# Designing a minibinder against a cupin protein

A binder to this site faces a mixed chemical problem. It must cover nonpolar side chains on β-strands while accommodating the charged groups and exposed backbone around them, since polar groups give up their water at a cost. The target is a quercetin dioxygenase-like cupin family protein from Actinomycetes, possibly a single domain of it. All structures and binding outcomes here are computational estimates, and none has been measured.

Target sequence: MTEKTTSPVATGTTDWTPRDGAAPQAQRLLSGSGLTMVRISFRRGQILDEHRAPGPIFVQCLSGDIELDVDTSAGRETHRLPAGSVLHIEGSLRHRLTATDDSVVQVVLHRNVSGPAPS

Starting binder: MELEELERDVSSFFKFVVFGMPALIERNPRRAYRYVKRRLRRLIRRYFSEEEARELMRAAEERAGEDDEDDVYELANAGADVLAELIERRRRRQ

Structure prediction before any mutation:
């Protein structure tokens, strides 16, 4: 059973096998009201060259090591995300992820916080 | 052809699907799939001949089904990978 429309509970697993490839790879873990959770795998040196996300994002490094650059009103910040690290970025900020080792990150993409209309 | 421009367009395509389309993918995955397919084709046609574009699209589409949310992400993965592999090959010849 998928989690579409009929259940208030969405589930997923975080088990994964890193994929080979010339570019990062994304896998959806779950979809819920107001958010989607994806996993992105990287080989060392791969870059997810992000301009902006429309809503806030939560990033967790599950394995490996990610360097995250973000442009804030105060200037460019560089954050290191080794395995176990978490980071939250407000919407509309430019950011870029660079894998300094083979890595897997989990990203929660927040959408409209109002979600489905009340019934 | 401009490899740097293609590389930026591939990154922009992948980012748009993964970060920009989750609501549509969840609500209507088949429509999202068709939209991603059209967007990928448009990107490829900007840089490649019609014959090459058909081959690249076929290579990407062979890796993904067309039915559910996960297939949309797999099409984006496949499209980005096919083009990134080509970019890497051409850079090694430089």
């Amino acid at each position: 059973m998928t989690e579409k429309t009929t259940s208030p509970v969405a589930t997923g697993t975080t088990d994964w096998t890193p994929r080979d490839g010339a570019a990062p790879q994304a896998q959806r873990l779950l979809s819920g009201s107001g958010l989607t959770m994806v996993r992105i795998s990287f080989r060392r040196g791969q870059i997810l060259d992000e301009h902006r996300a429309p809503g806030p994002i939560f990033v967790q490094c599950l394995s490996g090591d990610i360097e995250l650059d973000v442009d804030t009103s105060a200037g460019r910040e560089t954050h290191r995300l080794p395995a176990g690290s978490v980071l939250h970025i407000e919407g509309s900020l430019r950011h870029r992820l660079t894998a300094t080792d083979d890595s897997v990150v989990q990203v929660v993409l927040h959408r409209n916080v109002s979600g489905p209309a009340p019934s | 052809m401009e490899l740097e421009e293609l590389e930026r367009d591939v990154s922009s395509f992948f980012k748009f699907v993964v970060f920009g389309m989750p609501a549509l993918i969840e609500r209507n995955p088949r429509r999202a799939y068709r939209y991603v397919k059209r967007r990928l084709r448009r990107l490829i046609r900007r840089y490649f001949s019609e014959e090459e574009a058909r081959e690249l699209m076929r290579a990407a589409e062979e890796r993904a089904g067309e039915d559910d949310e996960d297939d949309v992400y797999e099409l984006a993965n496949a499209g980005a990978d096919v083009l990134a592999e080509l970019i890497e090959r051409r850079r090694r010849r430089q």

The 94-residue binder engages the target mainly through helices 1 and 4. On helix 1, its Phe14 lies against target Pro24, Gln25, Ala26 and Leu48, and its Phe19 against target Ile40, Val107 and Leu109. Each mutant is made from, and compared with, the parent, meaning the best design so far. Substitutions always refer to the binder.

Mutant 1. V18K+D70E changes Val18 on helix 1, which rests on target Ala26, and Asp70 on helix 4, which forms a salt bridge with target Arg28. The mutant scores far below the parent, and no reliable binding pose emerges. Placing a lysine charge among nonpolar groups is a plausible cause, although the longer acid may contribute.

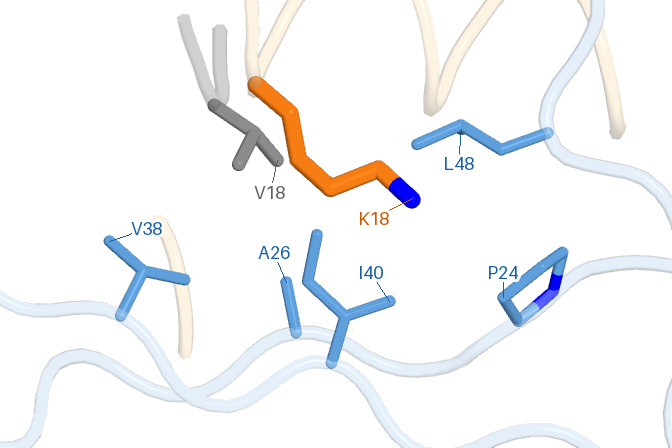
V18K near target Ala26, Val38 and Ile40, with the old side chain in gray, the new one in orange and target residues in blue. Dashes in these pictures mark polar contacts in a single prediction; the text counts only contacts that most of the models share.

Mutant 2. E74D+N77K alters two helix 4 residues. Glu74 pairs with target Arg19, while Asn77 lies against target Gln25 and Ala26 and hydrogen-bonds to the Ala26 backbone. The modelled interface deteriorates. Asp74 keeps the salt bridge, but Lys77 reaches instead to the backbone of target Asp20 and Ala23. The binder shifts, and its two phenylalanines lose some partners, suggesting that the new bonds come at the expense of nonpolar fit.

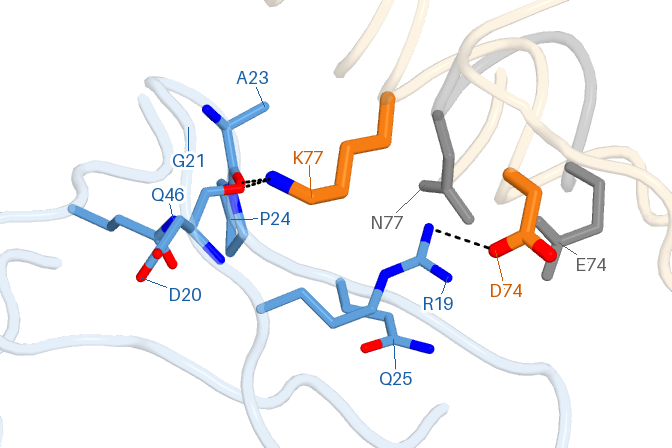
N77K and E74D with target Arg19, Asp20, Ala23 and Gln25.

Mutant 3. D70Y+N77V replaces the acid paired with target Arg28 and the amide bonded to target Ala26. Binding is predicted to weaken greatly, and the binder cannot be placed with confidence. Tyrosine lacks the charge and valine cannot form a side-chain hydrogen bond, so either could be responsible.

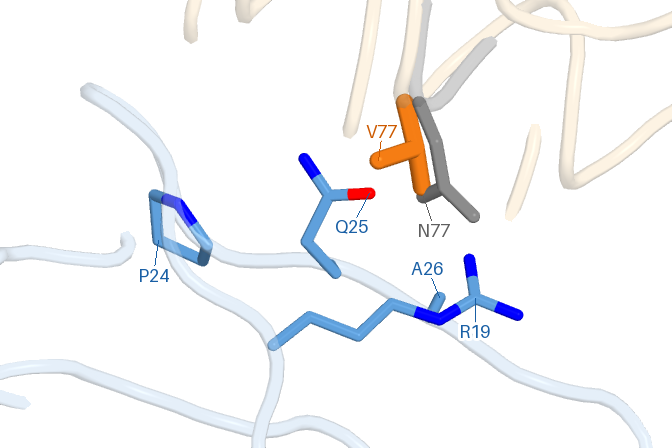
N77V, overlaid on the parent's pose, near target Gln25 and Ala26.

Mutant 4. E66A+E69P changes Glu66, a loop residue with no persistent target contact, and Glu69 on helix 4, which forms a salt bridge with target Arg28 and a hydrogen bond with target Ser31. The mutant scores about level with the parent and is not retained. Neither new residue holds a contact, and binder Asp70 also loses Arg28. These salt bridges therefore seem dispensable, at least in this combination.

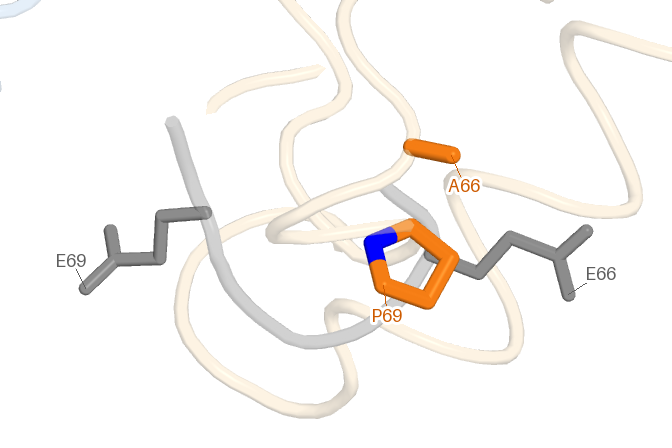
E69P and E66A, with the parent overlaid on the new pose and no target residue near enough to draw.

Mutant 5. E69N+A84T again replaces Glu69, along with Ala84 on helix 4, which sits against target Ala22 and Ala23. Here the modelled interface deteriorates sharply. Asn69 makes no lasting contact, Thr84 touches only Ala22, and binder Phe19 loses target Ile40. Because mutant 4 tolerates the loss of Glu69, branched threonine may be fitting poorly against the target loop, but its effect is not isolated.

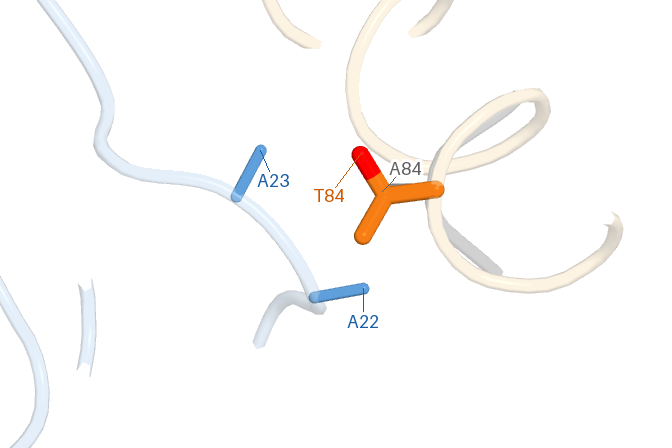
A84T beside target Ala22 and Ala23.

Mutant 6. S11N+A80L enlarges Ser11 on helix 1, which hydrogen-bonds to the backbone of target Asp49, and Ala80 on helix 4, which grazes target Ala23. The pair is predicted to weaken binding. Asn11 loses the hydrogen bond, Leu80 only brushes the target, and nearby aromatic contacts rearrange. The extra bulk apparently gains too little to replace a well-placed hydroxyl.

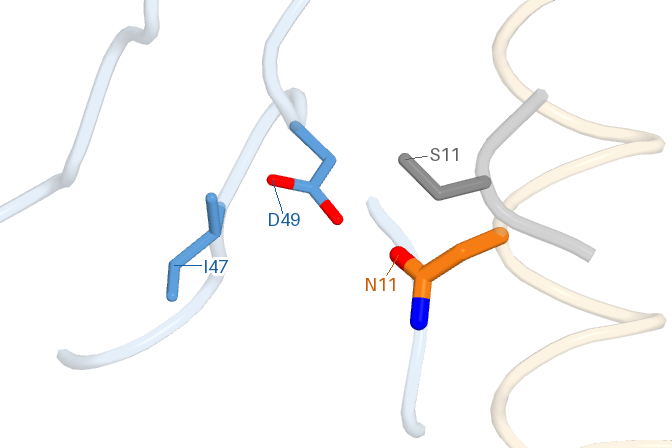
S11N near target Ile47 and Asp49.

Mutant 7. N77S shortens the residue that both packs against target Gln25 and Ala26 and bonds to the Ala26 backbone. This mutant falls far below the parent. Serine preserves the hydrogen bond but not the packing, and binder Pro22 loses target Thr36. The bond alone appears insufficient, so asparagine's size probably matters too.

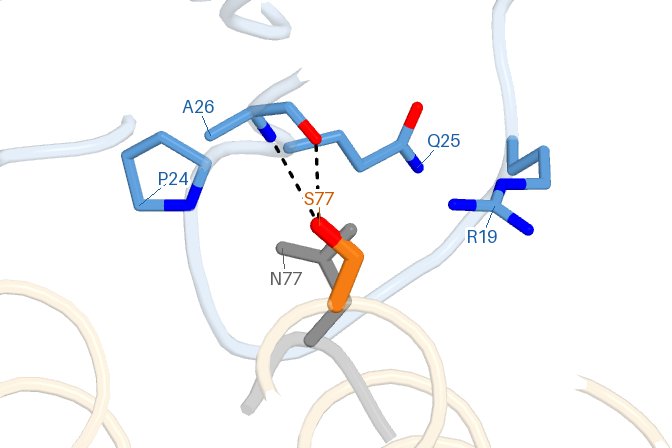
N77S with target Gln25 and Ala26.

Mutant 8. N77D+D81L changes Asn77 together with Asp81 on helix 4, which hydrogen-bonds to the backbone of target Ala22. Predicted binding is much weaker, with no dependable pose. Aspartate resembles asparagine in shape but is charged and lacks its hydrogen-bond donor, while leucine cannot replace the Asp81 bond. Both losses may count.

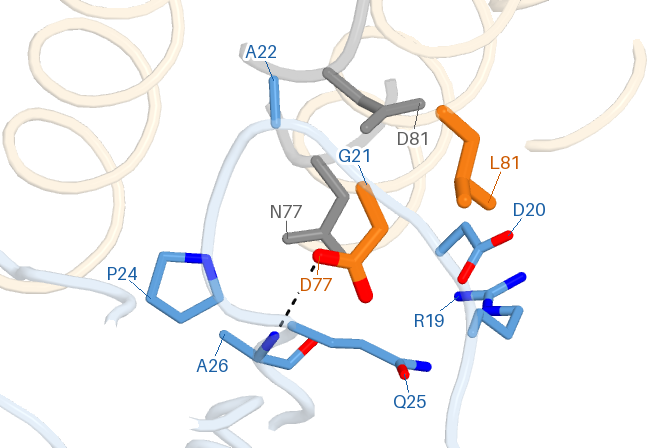
N77D and D81L near target Ala22, Gln25 and Ala26.

Mutant 9. N77Y puts an aromatic ring in place of the amide at target Gln25 and Ala26. The modelled interface deteriorates severely, leaving the pose uncertain. Tyrosine is probably too large. Taken together, the variants at this position suggest a need for both asparagine's dimensions and its hydrogen bonding.

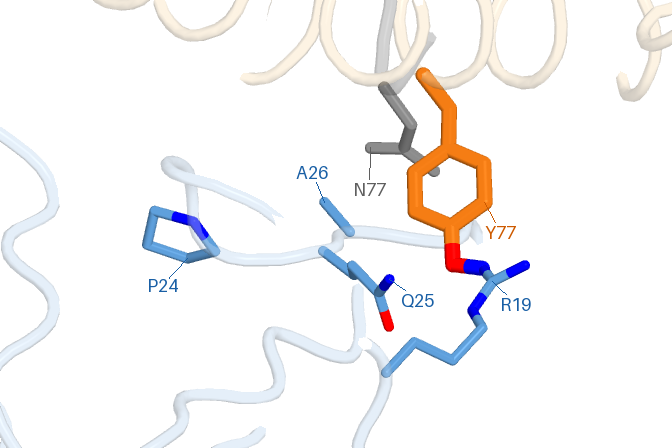
N77Y near target Pro24, Gln25 and Ala26.

Mutant 10. S12A+K15H changes two helix 1 residues: Ser12, which has no regular partner, and Lys15, which lies against target Glu50 and His51. The modelled interface improves, and this mutant becomes the parent. His15 packs against target Leu48 and His51 and hydrogen-bonds to target His95 and the Asp49 backbone, while Ala12 lightly touches His51. A compact ring that both packs and bonds plausibly suits this patch better than flexible lysine, though the two substitutions are not tested separately.

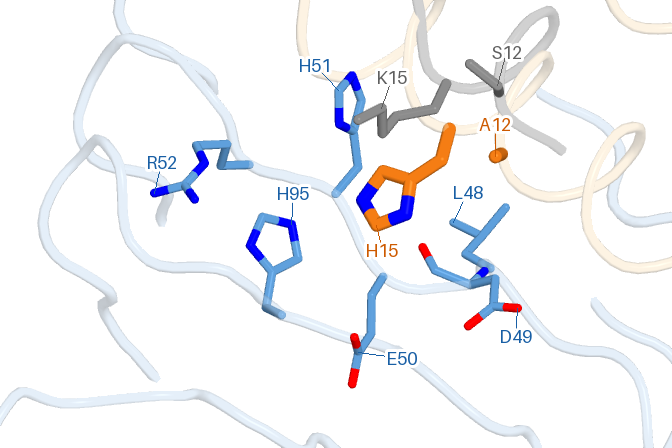
K15H and S12A with target Leu48, Asp49, His51 and His95.

Mutant 11. R63E+E69Y replaces Arg63 on helix 3, which just reaches target Gln25, and Glu69, the partner of target Arg28 and Ser31. It scores far below the new parent. Neither new residue engages the target steadily, and binder Asp70 loses its salt bridge. Mutant 4 tolerates similar losses, so the contacts leave this drop unexplained.

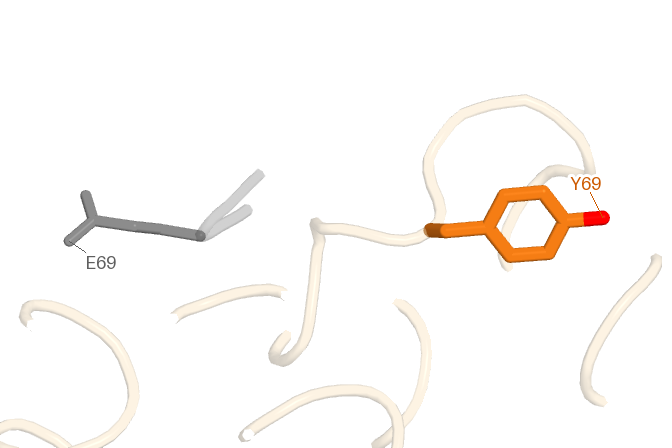
E69Y, with the parent overlaid on the new pose and no target residue within drawing range.

Mutant 12. V18M+R63K lengthens the residue on target Ala26 and exchanges the arginine near target Gln25 for lysine. These conservative-looking changes are predicted to weaken binding greatly. Met18 still meets Ala26, and Lys63 loses the faint contact. Methionine may crowd the site, but Arg63 is also replaced in mutant 11 and could matter more than its contact suggests.

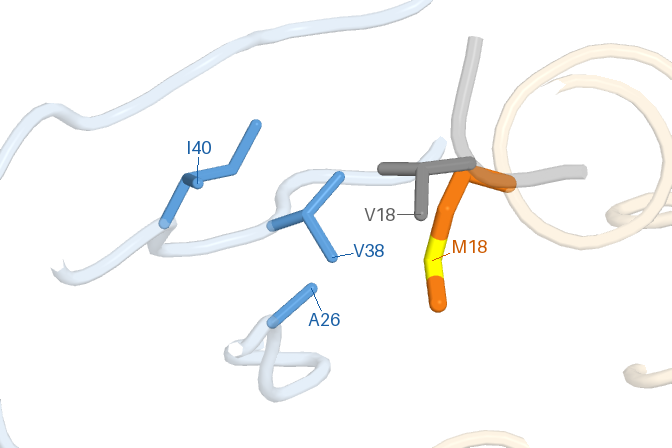
V18M beside target Ala26, Val38 and Ile40.

Mutant 13. G20Q+D70A adds a side chain at Gly20 on helix 1, which skims target Pro54, and trims the acid paired with target Arg28. The modelled interface deteriorates markedly. Gln20 gains a hydrogen bond to the backbone of target Arg52, but Ala70 and binder Glu69 both lose Arg28, and binder Val18 leaves target Ala26. Glutamine may be nudging helix 1 out of place, although D70A could share the cost.

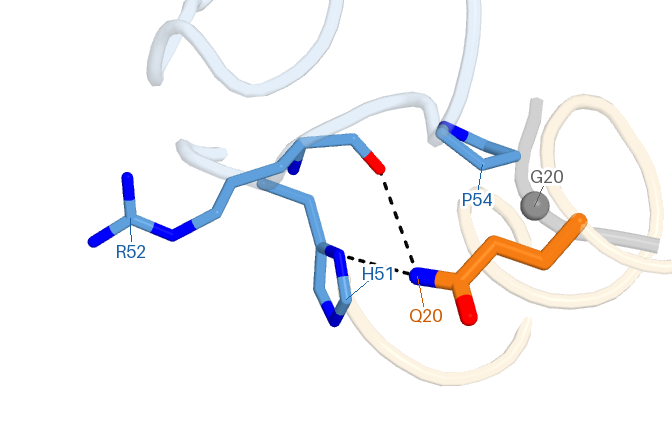
G20Q near target His51, Arg52 and Pro54.

Mutant 14. A23D introduces an acid on helix 1 where alanine touches target Arg111. Predicted binding is essentially unchanged, and the parent stays. Asp23 still touches Arg111, without forming a salt bridge, and bonds to the backbone of target Asn112. Binder Phe19 meanwhile loses target Ala53, so gain and loss may cancel.

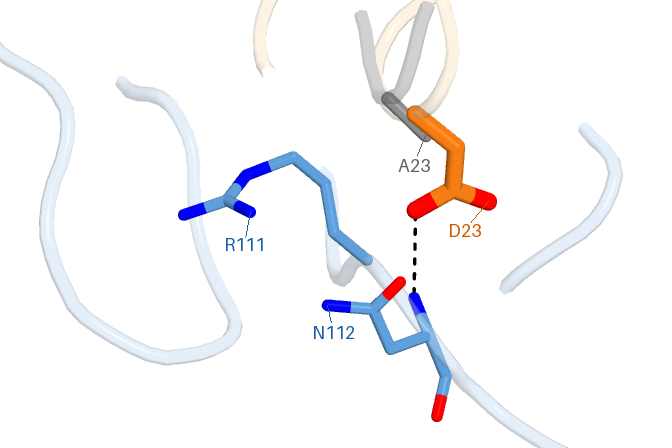
A23D with target Arg111 and Asn112.

Mutant 15. V18I adds one methylene group to the valine resting on target Ala26. The mutant scores below the parent. Ile18 keeps Ala26 and also reaches target Ile40, so an added contact need not mean a better fit. Lysine, methionine and isoleucine are all larger than valine, consistent with limited room here.

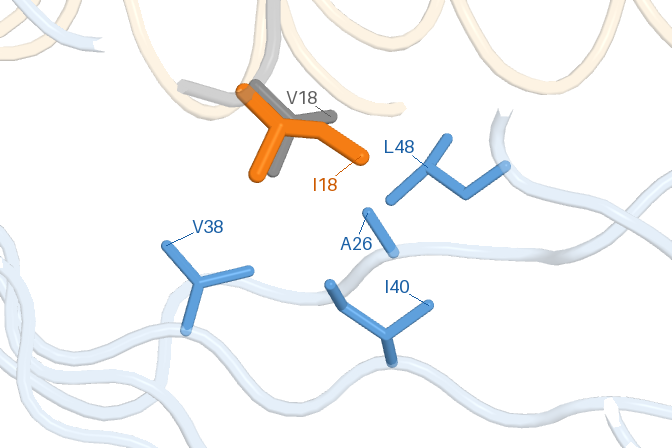
V18I among target Ala26, Val38, Ile40 and Leu48.

Mutant 16. E7R reverses the charge of Glu7 on helix 1, which has no stable target contact. The substitution is predicted to strengthen binding and is kept. Arg7 forms a salt bridge with target Asp49, which apparently outweighs its proximity to the positively charged target Arg96.

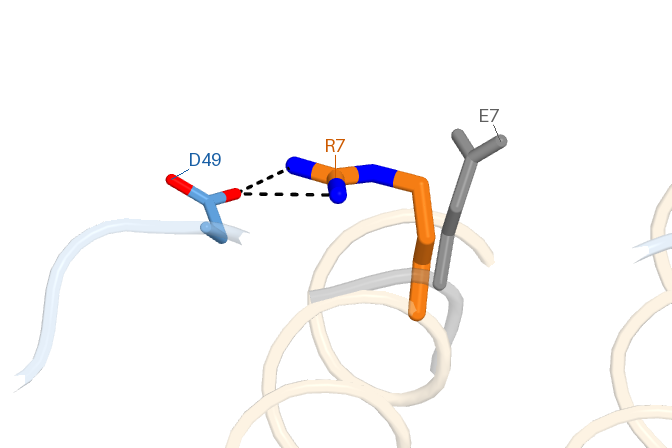
E7R beside target Asp49.

The best design is mutant 16, which carries E7R+S12A+K15H and scores far above the starting binder, with a confidently predicted interface.

Final binder: MELEELRRDVSAFFHFVVFGMPALIERNPRRAYRYVKRRLRRLIRRYFSEEEARELMRAAEERAGEDDEDDVYELANAGADVLAELIERRRRRQ

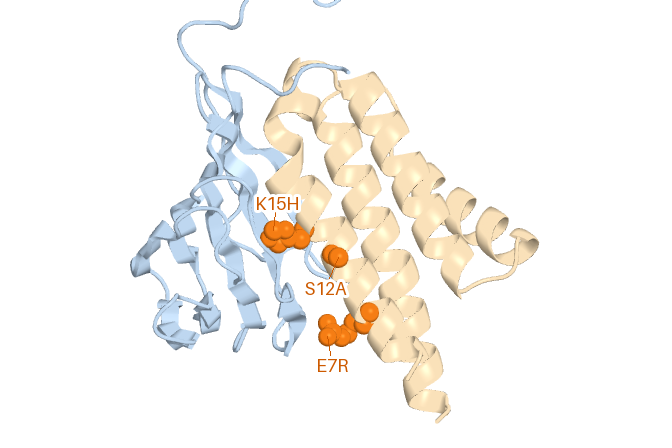
The final complex, with the target in pale blue, the binder in pale orange and the substituted side chains as orange spheres.

The predictions favor a closely fitted nonpolar center bordered by specific polar contacts. Binder Phe14 and Phe19 cover the target's nonpolar surface, although neither is varied here. Position 18 favors compact valine against target Ala26, and position 77 favors asparagine, which both packs there and bonds to the backbone. Around target Asp49, His51 and His95, the preferred binder residues are arginine at 7, serine at 11, and histidine at 15 accompanied by alanine at 12.

The binder's acids facing target Arg19, Arg28 and Arg111 are reasonable to retain, though the Arg28 bridges can be lost without a predicted penalty in one combination. The models argue against enlarging Val18 or replacing Asn77. Less firmly, because the evidence comes from paired substitutions, they also discourage replacing Arg63, Asp70 or Asp81 and adding bulk at binder positions 20, 80 and 84.